# Tuning a helical minibinder against a transglycosylase SLT domain

The binder covers a patch of loops and adjoining helix on a transglycosylase SLT domain-containing protein from Rhodobacterales. This surface mixes exposed backbone and polar side chains with nonpolar ones, including two prolines and a tryptophan.

Target sequence: MPFAQNFNAMSLDFHGANSFIEKNRLEASQSGGMSAELYALRERLLTIPPQVQEELLPSRFYDYALTVANRYDIPSQIFFNLITTESNWNPVVTSSRGAIGLTQLMPQTAVELGVNPWNAQQNIEGGARYLRQQKDQFGTWSLALAAYNAGPGAVSKYGGIPPYKETEAYVQKILGH

Starting binder, 63 residues: MRDRANMTEEELEDDLEDFGRNLAAADQLRSAPNAPPQFAALYEQLRREYEARRRELERARRR

Here is the predicted structure of the unmutated complex.
């Protein structure tokens, strides 16, 4: 299981997350000559153009994620929340521990799954397949998500969700609690 | 707070071994024919982190 970043500690420039601030980014297009206010706003929104914040950008991956969730018998809301939590739908984000892309696959996991984690479609399919493997092994979505975040070894060792604040928060966030 | 300052020598050894498996996987991914260049950058990132963890373990062993 990839060791996904703690989303509470993560500073993200990502799609659809900050509509008000992102709507104001359009005015900062040229280096030099920017007002201090506009420059500060630009730094908060740096990689999320307003056109991307609209309803259409999430859709470039949503249809495939839905298809894949259905293929692996994963409730679509769980899989969408996982992708949101892991990467906020950014296909090129990496973590300090080496997790890659939309579903934050660790290199070892990507090799075991036989997927190219830099390819958005393969990353989505690999993440779903990995989550399904955890569900099959541990029996509940709570334990599968804990295994996805903390590794199946940790779930086995503790006989349940490991007593890690990050993992507990991760499971609750994705399940909607 | 950083839990690494409180890790035992055995915990540091286990952590380094796990990180090493991940580094080996990154090396495999970057060595494949036509591997995208970002695999090389990922490998270098993980290699630096591995060496930092290795030095941390060496310091713990000297106490």
């Amino acid at each position: 299981m990839p060791f996904a970043q703690n989303f509470n500690a993560m500073s993200l420039d990502f799609h659809g997350a900050n509509s008000f601030i992102e709507k104001n980014r359009l005015e900062a297009s040229q280096s030099g000559g920017m007002s201090a206010e506009l420059y500060a706003l630009r730094e908060r929104l740096l990689t999320i153009p307003p056109q991307v914040q609209e309803e259409l950008l999430p859709s470039r991956f949503y249809d495939y994620a839905l298809t894949v969730a259905n293929r692996y018998d994963i409730p679509s809301q769980i899989f969408f929340n996982l992708i949101t939590t892991e990467s906020n739908w950014n296909p090129v984000v990496t973590s300090s521990r080496g997790a890659i892309g939309l579903t934050q696959l660790m290199p070892q996991t990507a090799v075991e799954l036989g997927v190219n984690p830099w390819n958005a479609q393969q990353n989505i399919e690999g993440g779903a397949r990995y989550l399904r493997q955890q569900k099959d092994q541990f029996g509940t979505w709570s334990l599968a998500l804990a295994a996805y975040n903390a590794g199946p070894g940790a779930v086995s060792k503790y006989g349940g969700i490991p007593p890690y604040k990050e993992t507990e928060a991760y499971v609750q966030k994705i399940l909607g609690h | 707070m950083r839990d690494r300052a409180n890790m035992t020598e055995e915990e540091l050894e286990d952590d380094l071994e796990d990180f090493g498996r991940n580094l080996a996987a990154a090396d495999q991914l970057r060595s494949a024919p036509n591997a995208p260049p970002q695999f090389a950058a990922l490998y270098e990132q993980l290699r630096r982190e591995y060496e930092a963890r290795r030095r941390e373990l060496e310091r713990a062993r000297r106490r």

The binder's first helix lays Asn22, Ala25, Ala26, Gln28 and Leu29 across the target's Met106, Pro107, Gln108 and Val111. Its second helix sets Gln38 and Phe39 against target Trp118, while Leu42, Gln45 and Leu46 follow the target loop from Ser95 to Ile100. Every structure and outcome here is computed, so each verdict reflects a prediction and not a laboratory measurement. Each trial mutates the working design, meaning the best binder so far, and is compared with it.

1. N22I/L29I/Q38H/Q45K is predicted to be severely damaging. The variant cannot be placed reliably on the target, so its contacts are unknown. Binder Asn22 and Gln45 both hydrogen-bond to target backbone in the working design, and disturbing those bonds is a plausible cause, although four simultaneous mutations leave the blame open.

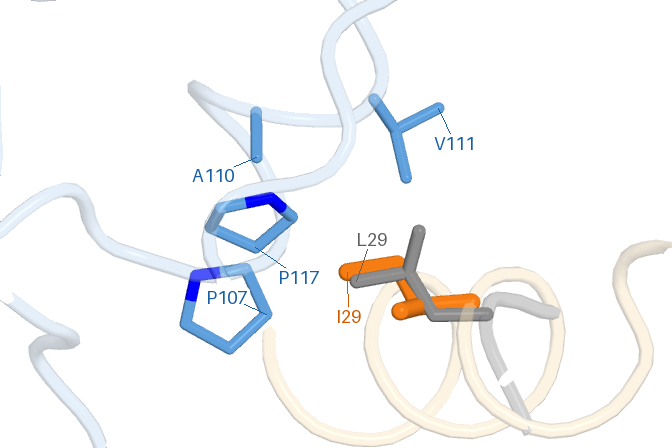
L29I, overlaid on the earlier pose near target Pro107, Val111 and Pro117, with the old side chain gray, the new one orange and target residues blue. Throughout, dashed lines are the polar contacts of just the one model drawn; only those that persist from model to model count as bonds in the text.

2. D18E/N22L comes out far behind in the prediction, with no dependable binding mode. Binder Asp18 has no steady contact to lose, whereas Asn22 hydrogen-bonds to the backbone of target Gln108. Leucine is similar in size but its side chain cannot form that bond, which makes N22L the likelier culprit.

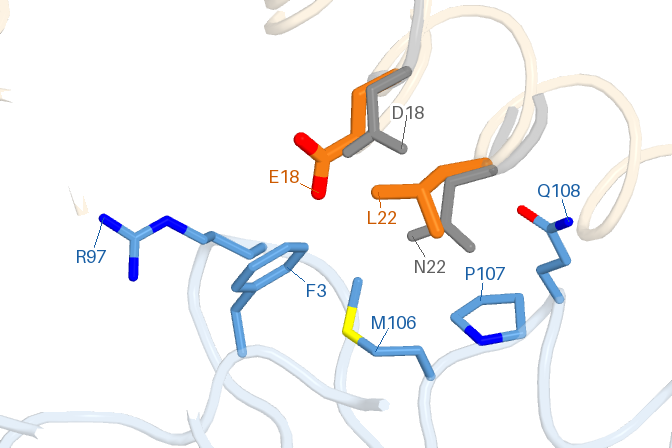
N22L and D18E, overlaid on the earlier pose near target Arg97, Met106, Pro107 and Gln108.

3. Q38Y/L46D is computed to be strongly unfavorable. Binder Gln38 normally rests on target Trp118 and binder Leu46 on target Gly98, but the variant finds no settled position. Aspartate may be costly to bury against the loop, or tyrosine may crowd the tryptophan.

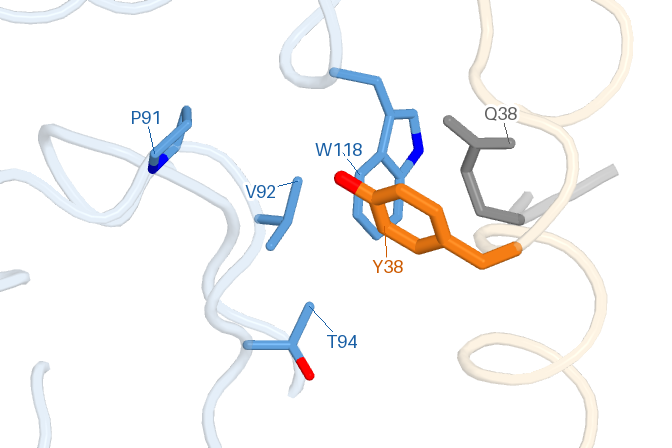
Q38Y, overlaid on the earlier pose near target Val92, Thr94 and Trp118.

4. F39Y/L42P underperforms in silico. Binder Tyr39 keeps the contact with target Trp118 but gives up Pro117, and binder Pro42 loses the leucine's packing on target Gly98 and Ile100. The binder shifts, and its Gln38 leaves the tryptophan. Proline lacks a backbone amide hydrogen and may distort the second helix.

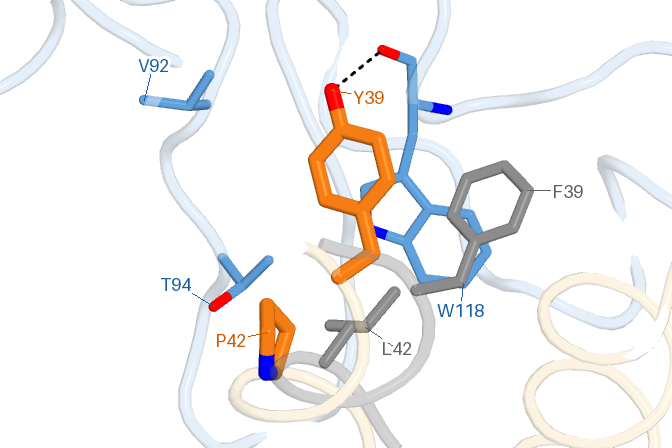
F39Y and L42P near target Val92, Thr94 and Trp118, with the old binder overlaid on the new pose.

5. R21Q/L29R/Q38K/Q45I is predicted to impair binding greatly, and no trustworthy complex emerges. L29R puts a charge where leucine meets the target's nonpolar Pro107 and Val111, while Q45I removes the amide that bonds to the backbone of target Ser95 and Ser96. Either could contribute.

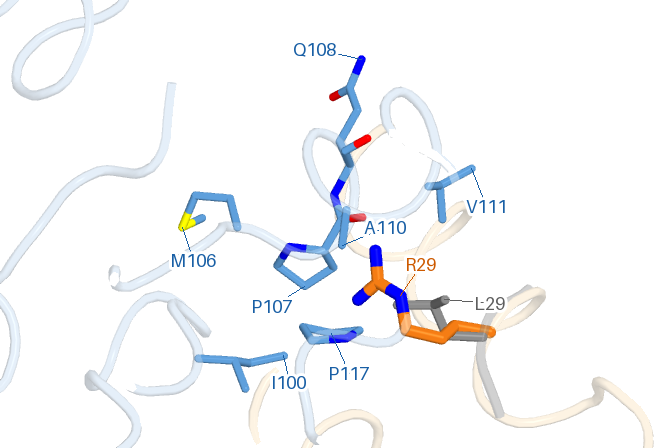
L29R, overlaid on the earlier pose near target Pro107, Val111 and Pro117.

6. L29V/P36D/F39A/L42E is predicted to be tolerated, without a gain, and is not kept. The binder moves so that its Val29 meets target Pro117 and its Asp36, Ala39 and Glu42 gather around target Trp118. Binder Asn22 gains a hydrogen bond to the backbone of target Arg97. These new contacts may offset the loss of larger nonpolar side chains.

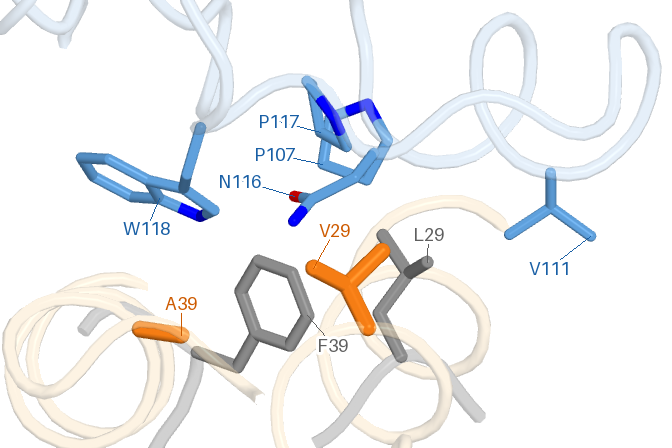
L29V and F39A near target Pro107, Val111, Pro117 and Trp118.

7. N22Q/R47A is predicted to improve binding and becomes the working design. Binder Gln22 retains the contact with target Met106 and the bond to the Gln108 backbone, and it adds a bond to the Gln108 side chain. Binder Asp18 also gains a salt bridge with target Arg97. Position 47 has no steady contact before or after, so the longer amide is the likelier source of the gain.

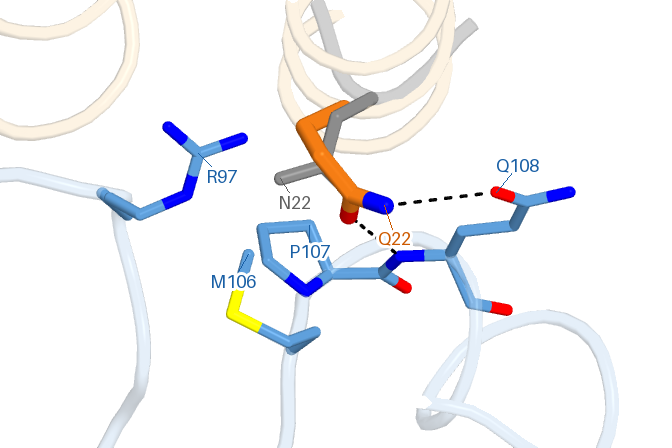
N22Q near target Arg97, Met106, Pro107 and Gln108.

8. D18V/L29V/P36Q/F39N underperforms badly in silico and yields no reliable pose. Valine cannot maintain the salt bridge from binder Asp18 to target Arg97. The other mutations all alter residues lying on the target surface from Pro107 to Trp118, so their individual effects cannot be separated.

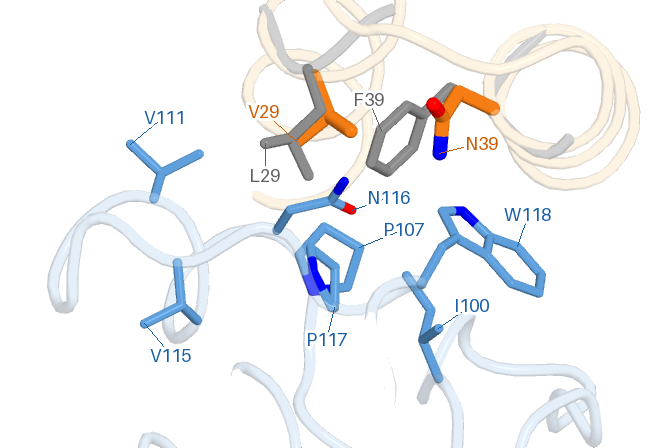
L29V and F39N, overlaid on the earlier pose near target Pro107, Val111, Pro117 and Trp118.

9. D14E/L29M is computed to be highly unfavorable. Binder Met29 keeps the leucine's contacts with target Pro107, Val111 and Pro117 and adds target Phe3, while binder Glu14 only grazes target Lys157. Binder Phe39 picks up target Phe7, and binder Gln28 leaves target Val111. These modest changes do not explain so large a drop.

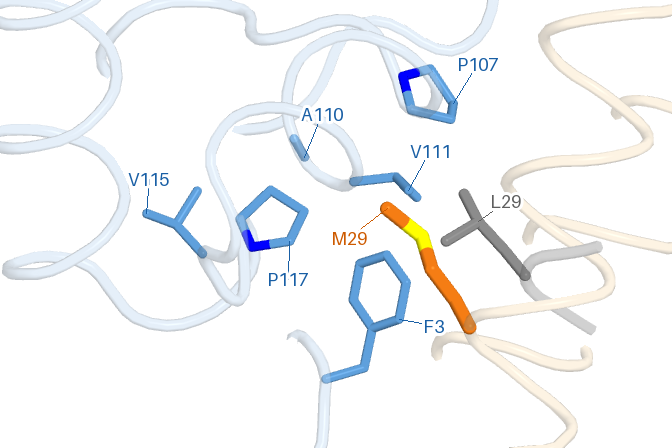
L29M near target Phe3, Pro107, Val111 and Pro117.

10. D15S/L46K is predicted to be very damaging, leaving the binder's placement uncertain. In the working design, binder Asp15 forms a salt bridge with target Arg97, and binder Leu46 lies against the same arginine. Removing an acid while adding a lysine probably turns local attraction toward repulsion.

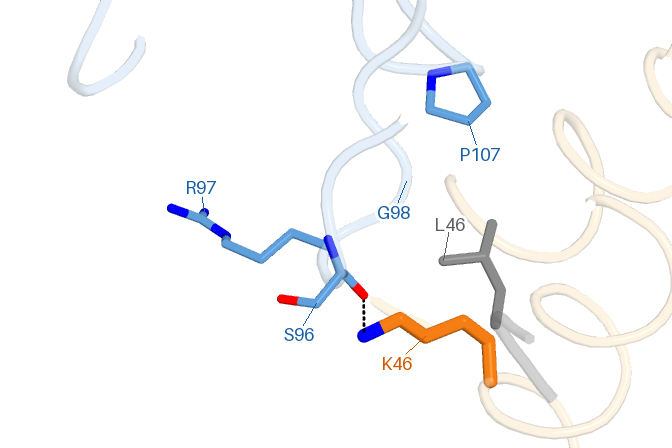
L46K near target Ser96, Arg97 and Gly98.

11. L29M/F39N comes out ahead in the prediction, and both mutations are carried forward. Binder Met29 covers target Pro107, Val111 and Pro117, as leucine does. Binder Asn39 trades aromatic packing for a hydrogen bond to target Trp118, which binder Leu42 now also touches, although binder Gln28 loses target Val111. Each mutation appears in an earlier losing variant (trials 8 and 9), so their value seems to depend on the mutations that accompany them.

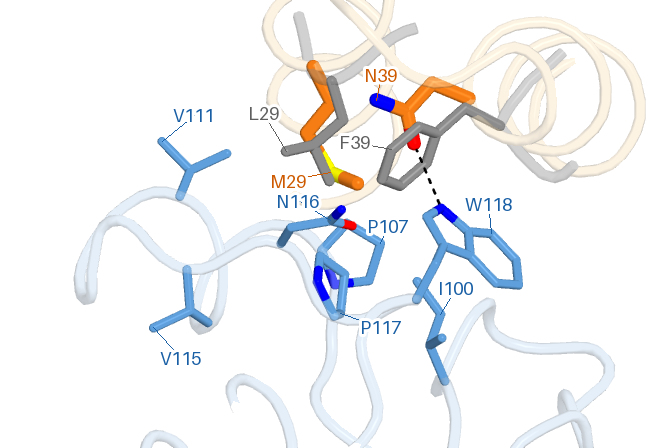
L29M and F39N near target Pro107, Val111, Pro117 and Trp118.

12. R21P/R53K is predicted to impair binding. Binder Arg21 leans on target Gln108, which proline hardly reaches, and binder Lys53 only brushes target Arg97. Binder Leu46 gains contact with that arginine, but Asp18 loses its salt bridge to it, perhaps because proline disturbs the first helix.

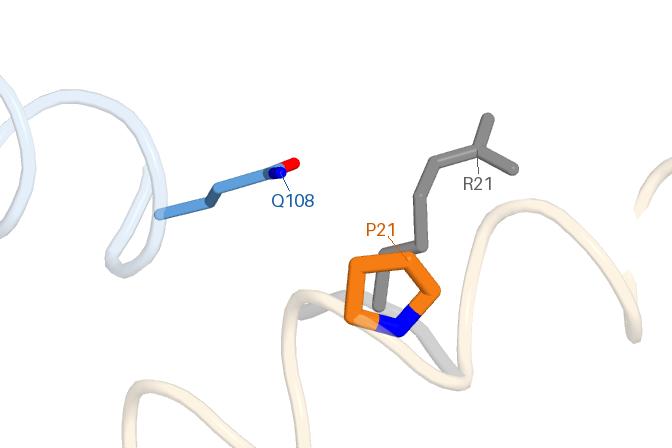
R21P beside target Gln108.

13. Q22M/A26I falls far behind in the prediction, with no credible pose. Methionine cannot reproduce the hydrogen bonds from binder Gln22 to target Gln108, echoing the nonpolar replacements in trials 1 and 2. Isoleucine may also be too bulky where binder Ala26 sits beside target Pro107.

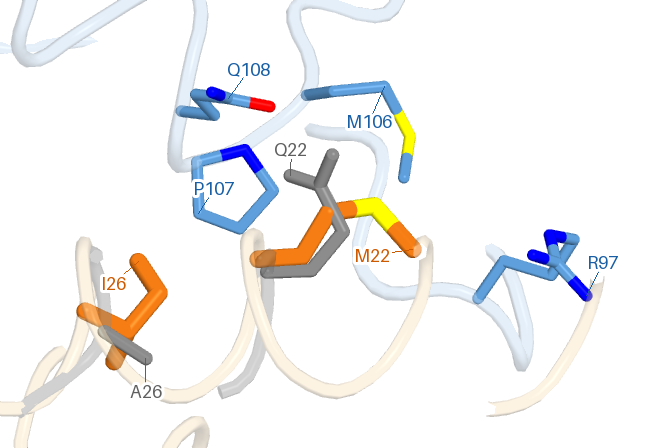
Q22M and A26I, overlaid on the earlier pose near target Met106, Pro107 and Gln108.

14. D15E/Q22K/E49K/R53L is computed to be deeply unfavorable, and its contacts cannot be assigned. Replacing binder Arg53 removes a positive charge near target Arg97, but any benefit is outweighed. Loss of the binder's Gln22 amide is one suspect, and the charge reversal beside target Ser96 is another.

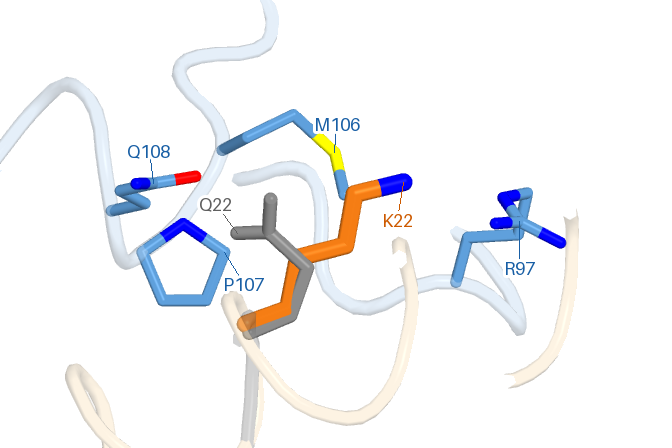
Q22K, overlaid on the earlier pose near target Arg97, Met106 and Gln108.

15. D15W/R21S underperforms in silico. Binder Trp15 makes only glancing contact with target Arg97 in place of a salt bridge, and binder Ser21 loses most of the packing on target Gln108. Binder Arg53 no longer sits close to the target arginine, but that relief apparently fails to compensate.

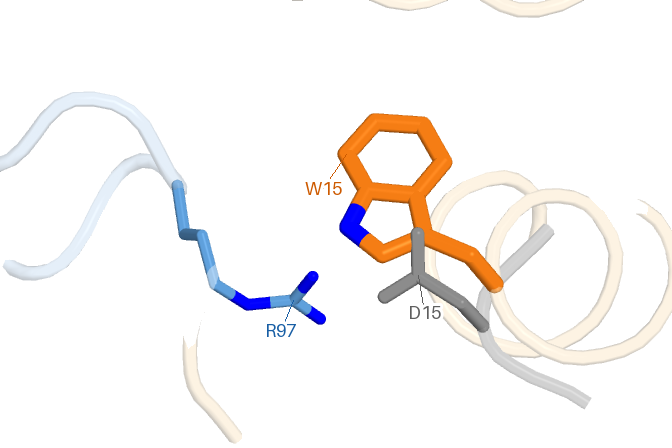
D15W beside target Arg97.

16. L16Y/F19M/S31R/E49Q is predicted to be advantageous and becomes the working design. Binder Met19 lies against target Arg97 as phenylalanine does, binder Gln49 still only skims target Ser96, and binder positions 16 and 31 make no steady contact. A salt bridge appears between binder Glu10 and target Lys157. The mutated residues' own contacts do not explain the gain, which may be indirect.

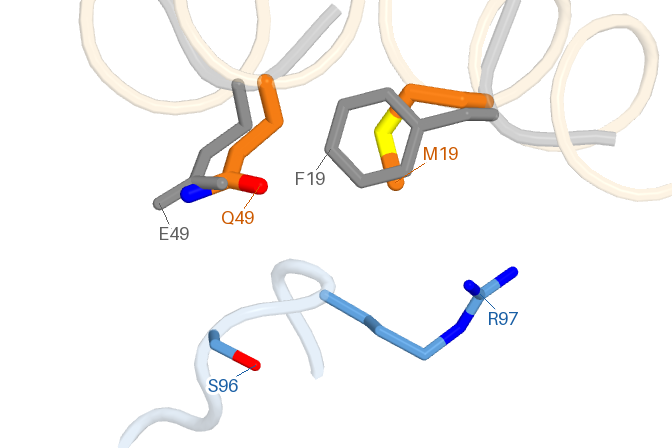
F19M and E49Q near target Ser96 and Arg97.

17. M29L/N39F/Q45K/Q49R comes out behind in the prediction and is discarded. Binder Leu29 and Phe39 both pack against the target, but the hydrogen bond to target Trp118 disappears, as do those from binder Gln45 to the loop backbone. Binder Arg49 bonds to the backbone of target Ser96 while bringing positive charge near target Arg97. The pose shifts, and the binder loses its Glu10 salt bridge and Met19 packing, so several losses probably add up.

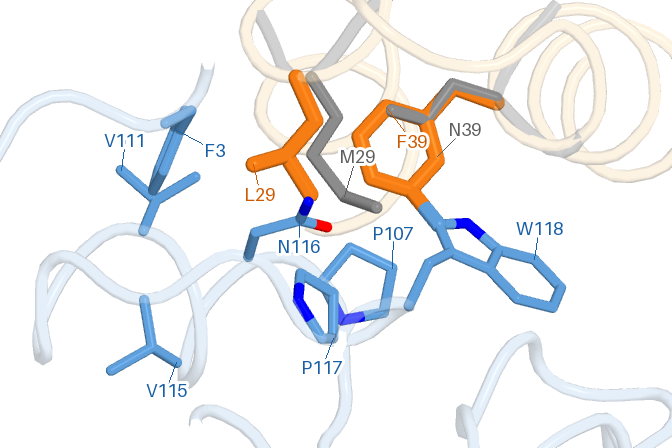
M29L and N39F near target Pro107, Val111, Pro117 and Trp118, with the old binder overlaid on the new pose.

The best design overall comes from trial 16. It carries L16Y/F19M/N22Q/L29M/S31R/F39N/R47A/E49Q, far outperforms the starting binder in silico, and has a confidently predicted interface.

Final sequence: MRDRANMTEEELEDDYEDMGRQLAAADQMRRAPNAPPQNAALYEQLARQYEARRRELERARRR

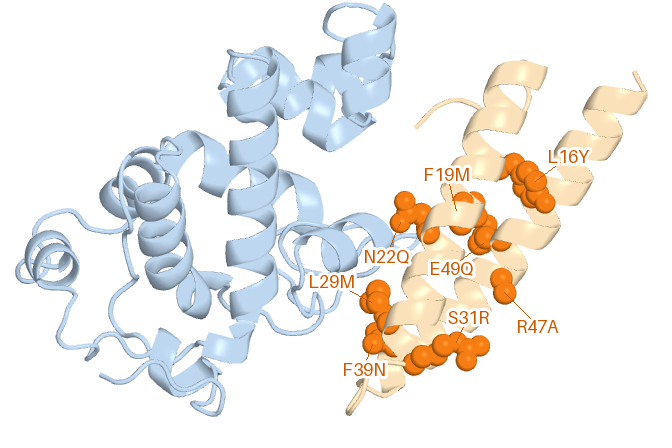
The whole final complex, with the target pale blue, the binder pale orange and side chains that differ from the start as orange spheres.

On the binder's first helix, the predictions favor an amide at position 22, preferably glutamine, which reaches both the backbone and side chain of target Gln108. Binder Arg21 and Ala25 pack alongside it. They also favor aspartates at positions 15 and 18 to pair with target Arg97, a nonpolar residue at 19 against that arginine, and glutamate at 10 for target Lys157. Position 29 suits a nonpolar side chain over target Pro107, Val111 and Pro117, with methionine favored when paired with asparagine at 39.

On the second helix, the favored arrangement surrounds target Trp118 with binder Gln38, Asn39 and Leu42, and keeps binder Gln45 bonded to the backbone of target Ser95 and Ser96. The predictions disfavor variants that remove the amide at 22 or 45, put proline within either helix, or strip acids from or add positive charge to the surroundings of target Arg97. Because every trial changes several residues, these preferences are best supported in the combinations described.